Substitutions in an antibody Fv against ferrous iron transport protein A

The target is ferrous iron transport protein A from Flavobacteriaceae.

Target sequence: MLLSALKKGEKSRIVSIDTNCTNEVYQRFLDLGFVPGALVELQNISPLGDPMAFMIHNTLISLRKIDADKIIVENGKEETSC

Starting Fv, numbered sequentially along each chain: VH: QVQLQESGPGLVKPSETLSLTCTVSGFSVSSYNLHWVRQAPGKGLEWLGVIRRDGTTNYNTPFTSRLTISVDTSKNQFSLKLSSVTAADTAVYYCARNYLGTIKHWGQGTLVTVSS VL: EIVLTQSPDFQSVTPKEKVTITCRASQSVLYRLHWYQQKPDQSPKLLIKHVSMLESGIPSRFSGSGSGTDFTLTINSLEAEDAATYYCQQNLGNIYTFGQGTKLEIK

Computed backbone of the complex, before any changes:
């Protein structure tokens, strides 16, 4: 399941970052706190659906939807081709 | 339910080509990155290569000149060809499907013996 | 090429004890390090993905930790059924790599 598919108030845990990202992009998401096992919650969405505000490690991080699409979270449906 | 099954000859003569087929069910071979891994008797796991959804391949360095991995979407199968085999190629061969950079779904494995 | 070196190669252990297996990468693999269990005459089984994420259906006595180059698989209270060979695997580079394996036997 993509991070961008969370609903407001919904929580999940980070699984991985899209393997199609460059190592530099991957490292940047790790530096922001999107590490495997971290608890994340979608707190707010802009009226246009972009950006999205996530709580992770007690910090509010704002992501564009295109960036949230690169982060994989737990749910029972995350069999991917990566 | 995701399943993979290896098939092919269990005995191959030296200098010939080892050829295996993986038949899959529960998914399309065109939708996932697909691996071959082998294990010589009493030895560790050795990754051979991957064929990606886009048809590109990447092979482990010792095998780049001998290995071909291909897909047959009409039969929902993918295959391994390893040319110019020697006794060192005797191993159990596994086909497998990628999962988030891991190899989660494995076939049963098939033993291939290279002998005269 | 990224080389994964496991330690120890072999360990004979008593049930109920804590077991620790290490995997050292020749360069950072970030969080792209995974653990497998293989019992005799069986296919490998994914235990832990992305360093610490326990795979569905795997007992909670298994855990993983580490980052960068140094990683640990821990079995908190060994069961007899845990006698197996354990492998680490990385997927950061173009070439997937397995460690050489660690064989656990029961005393």
């Amino acid at each position: 399941m993509l991070l961008s598919a969370l609903k407001k108030g919904e929580k999940s845990r980070i699984v991985s970052i899209d393997t199609n990202c460059t190592n530099e992009v991957y490292q940047r998401f790790l530096d922001l706190g999107f590490v495997p096992g971290a608890l994340v919650e979608l707190q707010n969405i802009s009226p246009l659906g972009d950006p999205m505000a996530f709580m992770i490690h007690n910090t509010l991080i704002s992501l564009r939807k295109i960036d949230a699409d690169k982060i994989i979270v737990e749910n029972g449906k995350e069999e991917t081709s990566c | 339910q995701v399943q993979l099954q290896e098939s092919g000859p269990g005995l191959v003569k030296p200098s010939e080509t080892l050829s295996l087929t993986c038949t899959v069910s529960g998914f399309s071979v065109s939708s996932y990155n697909l691996h071959w891994v082998r294990q010589a008797p009493g030895k560790g796991l050795e990754w051979l290569g991957v064929i990606r959804r886009d048809g590109t391949t990447n092979y482990n360095t010792p095998f780049t000149s001998r290995l071909t991995i291909s897909v047959d979407t009409s039969k929902n199968q993918f295959s391994l060809k390893l040319s110019s085999v020697t006794a060192a190629d005797t191993a159990v061969y596994y086909c497998a499907r990628n999962y988030l950079g891991t190899i989660k779904h494995w076939g049963q494995g098939t033993l291939v013996t290279v002998s005269s | 090429e990224i080389v994964l070196t496991q330690s120890p190669d072999f360990q004979s252990v008593t049930p109920k004890e804590k077991v620790t297996i290490t995997c050292r990468a020749s360069q950072s693999v970030l969080y792209r390090l995974h653990w497998y269990q293989q019992k005799p005459d069986q296919s490998p089984k994914l235990l832990i993905k992305h360093v610490s994420m326990l795979e569905s259906g795997i007992p909670s006595r298994f855990s993983g930790s580490g980052s960068g180059t140094d990683f640990t698989l821990t079995i908190n209270s060994l069961e007899a059924e845990d006698a197996a060979t354990y492998y680490c695997q990385q997927n950061l580079g173009n070439i997937y790599t397995f460690g050489q394996g660690t064989k656990l036997e029961i005393k």

All structures here are models, and the binding effects estimated from them have not been tested by experiment.

The first variant puts tyrosine in place of heavy-chain Leu100 and leucine in place of heavy-chain Gly101, both in CDR-H3. The starting Fv serves as the template, the best design so far, and has no reliably modeled binding position, so its contacts are unknown. Predicted affinity is lower. The variant cannot be placed reliably either, though two larger side chains may crowd the loop.

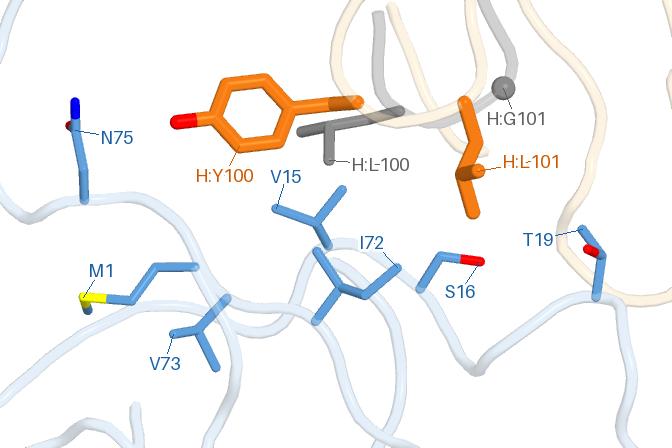
Tyrosine and leucine in place of heavy-chain Leu100 and Gly101, with the template overlaid on the variant, old side chains gray, new ones orange, and target residues including Val15, Ser16 and Thr19 blue. These views use one predicted model apiece and draw its polar contacts as dashes; the discussion ignores those that don't recur across predictions.

With valine in place of light-chain His50, in CDR-L2, the predicted effect is negative. Neither model defines an interface, but valine lacks the reach and hydrogen-bonding ability of the imidazole ring, and either loss could matter.

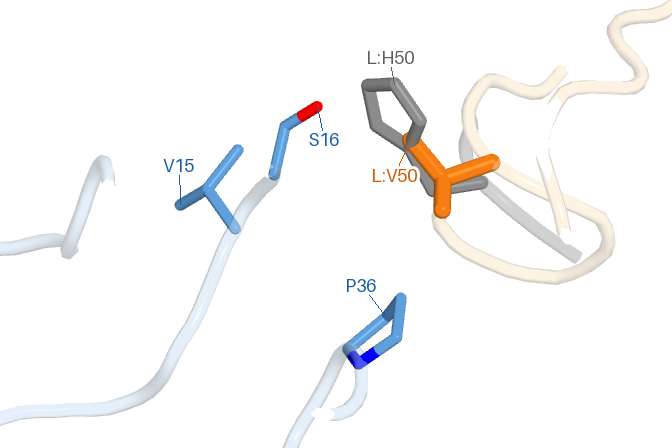
Valine in place of light-chain His50, with target Val15, Ser16 and Pro36.

Lysine in place of heavy-chain Tyr99, in CDR-H3, is combined with tyrosine in place of light-chain Arg32, in CDR-L1. The pair is computed to be unfavorable. One loop gains a positive charge while the other loses one, and the two effects cannot be separated.

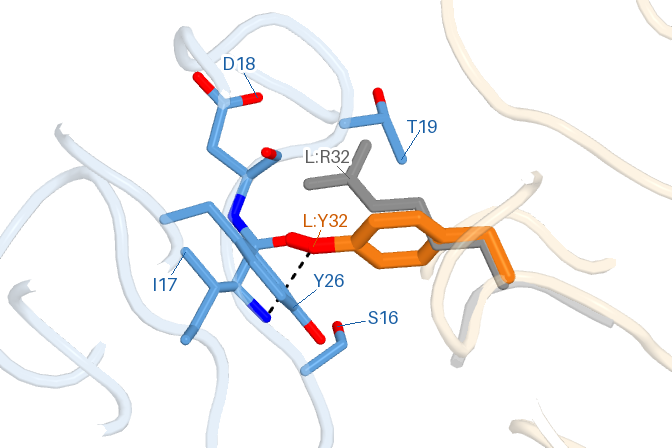
Tyrosine in place of light-chain Arg32, template overlaid, with target Ser16, Ile17, Asp18, Thr19 and Tyr26.

The next variant has asparagine in place of heavy-chain Tyr99, again with tyrosine in place of light-chain Arg32. It is predicted to be damaging. The shared light-chain substitution is a possible cause, but both variants also remove the aromatic ring from heavy-chain position 99.

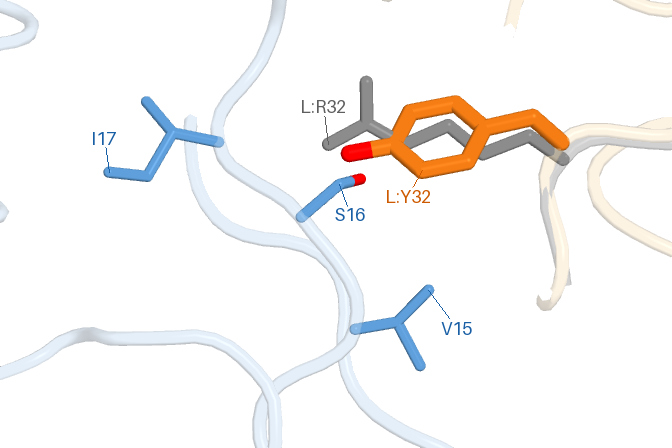
Tyrosine in place of light-chain Arg32, template overlaid, with target Val15, Ser16 and Ile17.

Aspartate in place of heavy-chain Asn33, in CDR-H1, accompanies histidine in place of heavy-chain Tyr99. Predicted affinity is lower than the template's. Aspartate keeps the shape of asparagine while trading a hydrogen-bond donor for a negative charge, but no dependable contacts show which substitution matters.

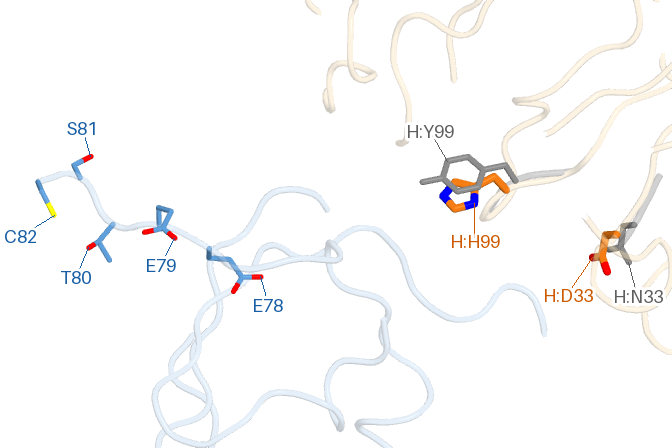
Aspartate and histidine in place of heavy-chain Asn33 and Tyr99, with target residues Glu78 through Cys82.

Isoleucine in place of light-chain Tyr31, in CDR-L1, is computed to be unfavorable. The binding position remains uncertain. A compact, branched side chain may be a poor replacement for the broad face and hydroxyl group of tyrosine.

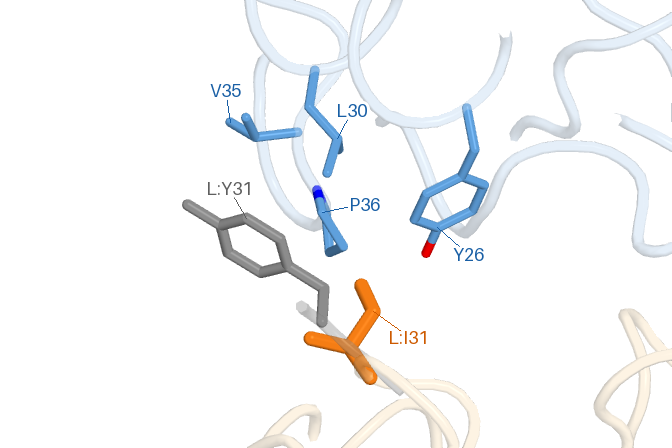
Isoleucine in place of light-chain Tyr31, with target Tyr26, Leu30, Val35 and Pro36.

Aspartate in place of heavy-chain Leu100 brings a short, charged side chain into CDR-H3. The predicted effect is negative. Loss of nonpolar surface is a plausible reason, although that inference rests on chemistry alone.

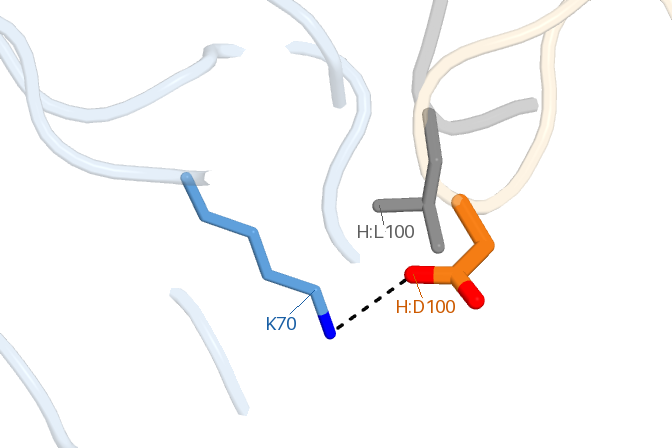
Aspartate in place of heavy-chain Leu100, template overlaid, with target Lys70.

At the neighboring position, isoleucine in place of heavy-chain Gly101 is predicted to be damaging. Glycine permits backbone conformations that a bulky, beta-branched residue resists. Together with the earlier variant containing leucine here, this suggests limited room for a large side chain.

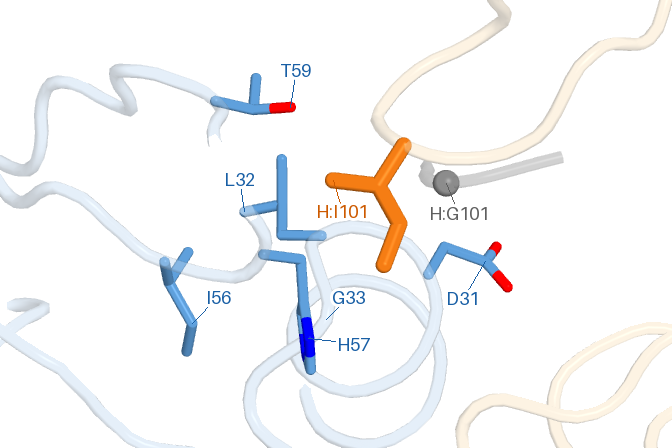
Isoleucine in place of heavy-chain Gly101, template overlaid, with target residues including Asp31, Leu32, Ile56 and His57.

Another variant carries alanine in place of heavy-chain Lys104, in CDR-H3, and histidine in place of light-chain Leu30, in CDR-L1. Its predicted affinity is lower. It removes a charge from one loop and makes the other more polar, and the uncertain models single out neither change.

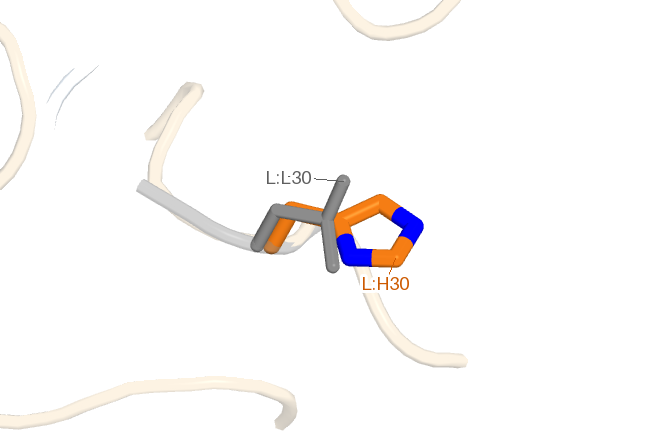
Histidine in place of light-chain Leu30, template overlaid, with no target residue near enough to draw.

Glutamine in place of heavy-chain Leu100 is paired with tyrosine in place of light-chain Arg32. This combination is computed to be unfavorable. Every variant lacking that arginine falls below the template, which suggests it is useful, but it is never replaced on its own.

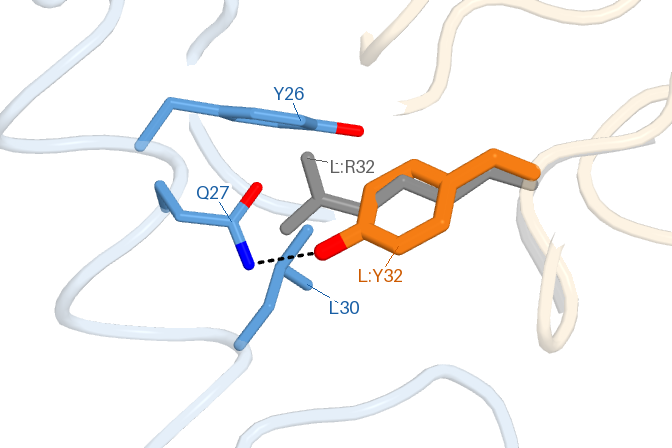
Tyrosine in place of light-chain Arg32, template overlaid, with target Tyr26, Gln27 and Leu30.

Isoleucine in place of light-chain Leu30 preserves size and hydrophobicity while moving the branch point toward the backbone. The predicted effect is negative. Side-chain shape therefore seems to matter here, though the model is too uncertain to show how.

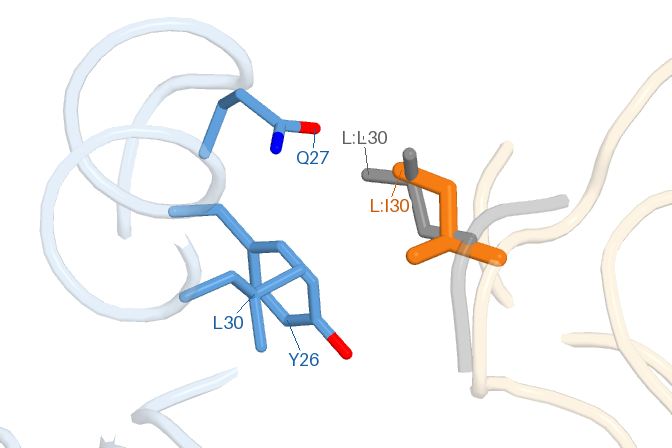
Isoleucine in place of light-chain Leu30, with target Tyr26, Gln27 and Leu30.

Isoleucine in place of light-chain Tyr31 now comes with phenylalanine in place of light-chain Leu92, in CDR-L3. The pair is predicted to be damaging. Since the isoleucine alone already lowers predicted affinity, the result says little about the phenylalanine, except that it fails to make up the loss.

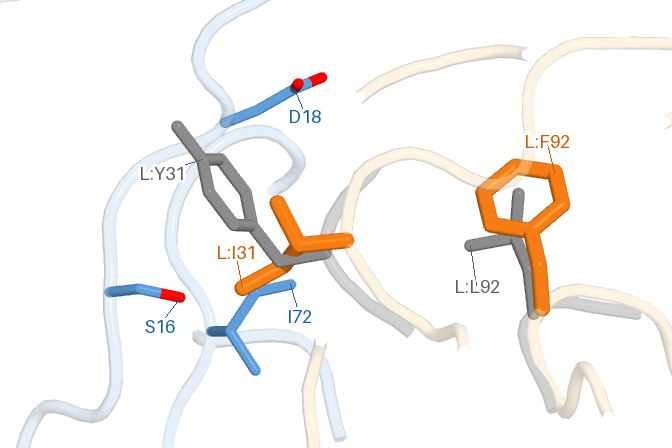
Isoleucine and phenylalanine in place of light-chain Tyr31 and Leu92, template overlaid, with target Ser16, Asp18 and Ile72.

When histidine in place of light-chain Leu30 is the only substitution, predicted affinity is lower. This could account for the earlier pairing with alanine at heavy-chain position 104. Neither a polar ring nor an isomer matches leucine, so the position probably depends on its particular nonpolar shape.

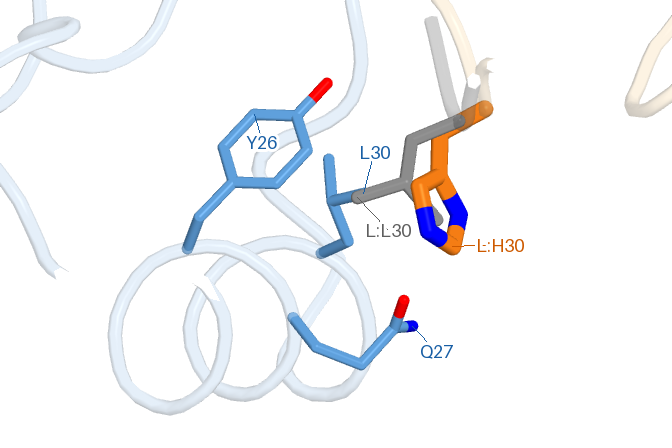
Histidine in place of light-chain Leu30, with target Tyr26, Gln27 and Leu30.

Tyrosine in place of heavy-chain Arg53, in CDR-H2, is joined by isoleucine in place of heavy-chain Tyr99. The variant is computed to be unfavorable. Losing either the arginine's charge or the CDR-H3 ring could be responsible, and there are no trustworthy contacts to decide between them.

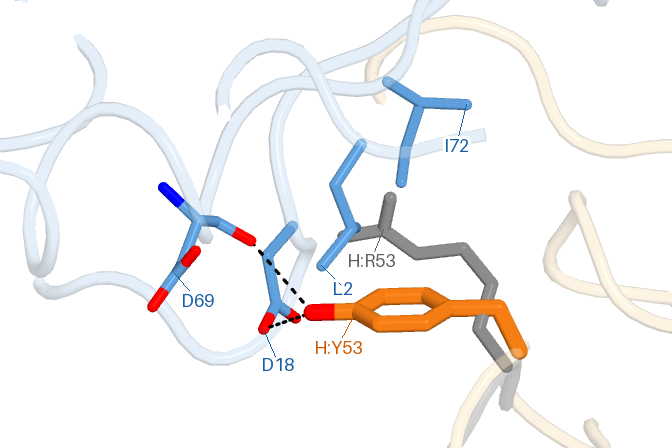
Tyrosine in place of heavy-chain Arg53, template overlaid, with target Leu2, Asp18, Asp69 and Ile72.

Glutamate in place of heavy-chain Asn98 lengthens a CDR-H3 side chain and gives it a negative charge. Predicted affinity is far higher, and this variant becomes the template. The model now has a defined interface, in which heavy-chain Glu98 hydrogen-bonds to target Thr19 and rests against it. The extra methylene probably lets the carboxylate reach a partner that asparagine engages poorly, helping to settle the Fv in one orientation.

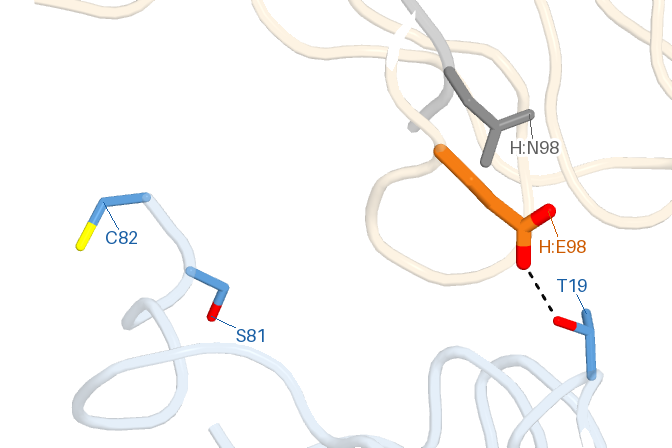
Glutamate in place of heavy-chain Asn98, with target Thr19, Ser81 and Cys82.

On this template, phenylalanine in place of heavy-chain Tyr99 removes the hydroxyl from a residue that makes no consistent contact with the target. The predicted effect is strongly negative. Phenylalanine finds no regular partner either, while elsewhere the backbone of light-chain Gly93 loses a hydrogen bond to target Asn23. The local contacts do not explain so large an effect. The hydroxyl may support the conformation of CDR-H3, which would also fit the losses in the paired variants with lysine, asparagine, histidine or isoleucine here.

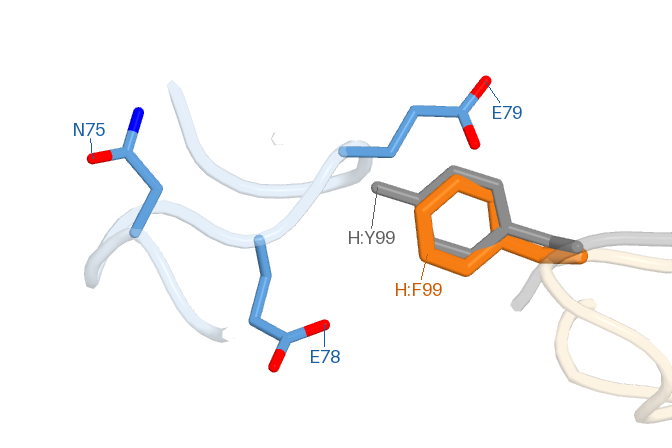
Phenylalanine in place of heavy-chain Tyr99, with target Asn75, Glu78 and Glu79.

The next variant has glutamate in place of heavy-chain Leu100 and alanine in place of heavy-chain Gly101. In the template, the leucine lies against target Val15 and its backbone hydrogen-bonds to target Ser16, while the glycine only grazes target Ser16 and Thr19. The pair is predicted to be advantageous, and both substitutions join heavy-chain Glu98 in the template.

Heavy-chain Glu100 keeps the contact with target Val15, probably through its methylene groups, but loses the backbone hydrogen bond. Heavy-chain Ala101 lightly brushes target Ser16, Ile17, Thr19 and Ile72. Light-chain Arg32 and His50 gain hydrogen bonds to target Ser16, and light-chain Lys49 now meets target Val15. The bond from light-chain Gly93 to target Asn23 disappears here too, so its loss alone is unlikely to explain the preceding result. The benefit may come from a small shift that engages the light chain more closely, but it cannot be assigned to either substitution alone.

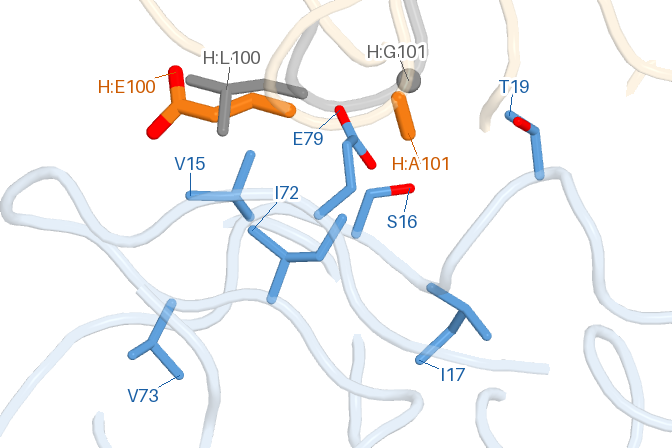
Glutamate and alanine in place of heavy-chain Leu100 and Gly101, with target residues including Val15, Ser16, Ile17, Thr19 and Ile72.

Tryptophan in place of light-chain Met53 enlarges a CDR-L2 residue that contacts target Ile14, Val15, Pro36, Gly37 and Glu74. The substitution is predicted to be tolerated, with essentially no change, and the template keeps methionine. The indole reaches target Arg13 and gives up target Pro36 while retaining the other partners. Light-chain Arg32 gains a hydrogen bond to the backbone of target Asp18, and light-chain Lys49 loses its contact with target Val15. These gains and losses appear to cancel.

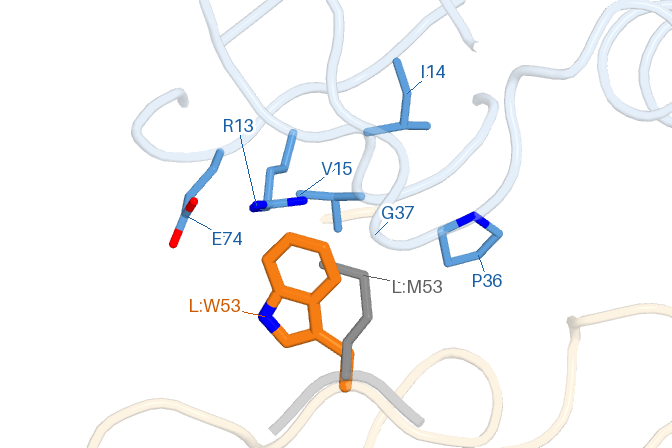
Tryptophan in place of light-chain Met53, with target Arg13, Ile14, Val15, Pro36, Gly37 and Glu74.

The best design overall carries heavy-chain Glu98, Glu100 and Ala101 with the original light chain. Its interface is modeled with confidence, and its predicted affinity is far higher than that of the starting Fv.

Its sequence is: VH: QVQLQESGPGLVKPSETLSLTCTVSGFSVSSYNLHWVRQAPGKGLEWLGVIRRDGTTNYNTPFTSRLTISVDTSKNQFSLKLSSVTAADTAVYYCAREYEATIKHWGQGTLVTVSS VL: EIVLTQSPDFQSVTPKEKVTITCRASQSVLYRLHWYQQKPDQSPKLLIKHVSMLESGIPSRFSGSGSGTDFTLTINSLEAEDAATYYCQQNLGNIYTFGQGTKLEIK

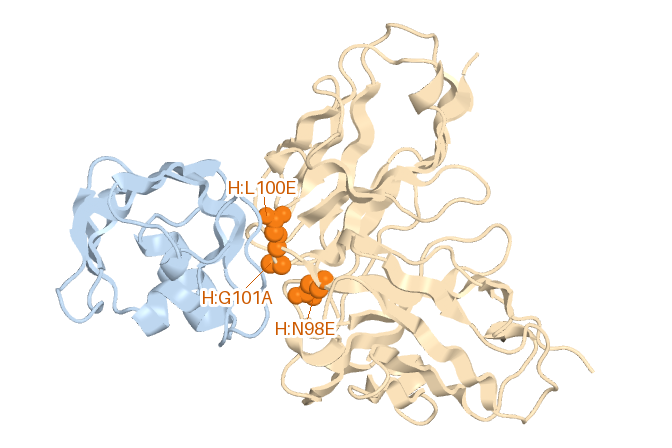
The final complex, with the target pale blue, the Fv pale orange, and the side chains of heavy-chain Glu98, Glu100 and Ala101 as orange spheres.

Against this target, the predictions favor polar heavy-chain partners for the loop from Asp18 to Asn20. Glutamate at heavy-chain position 98, bonded to target Thr19, has the clearest support. Beside it in the model, heavy-chain Asn33 hydrogen-bonds to target Thr19 and Asn20, and heavy-chain Arg53 forms a salt bridge with target Asp18. Along the adjoining target strand, heavy-chain Glu100 and a small Ala101 are favored as a pair, with light-chain Arg32 and His50 supplying hydrogen bonds to target Ser16.

The light chain provides most of the nonpolar contact. The models favor leucine at light-chain position 30, against target helix residues Tyr26, Gln27 and Leu30, and tyrosine at position 31, against target Leu30, Val35 and Pro36. Light-chain Leu92 meets the same helix at target Asn23 and Tyr26, and light-chain position 53 accepts either methionine or tryptophan. The predictions argue against isoleucine or histidine at light-chain position 30, isoleucine at 31 and valine at 50. In the heavy chain, they disfavor aspartate at position 100, a bulky residue at 101, and replacement of Tyr99, which appears to matter even without a consistent contact with the target.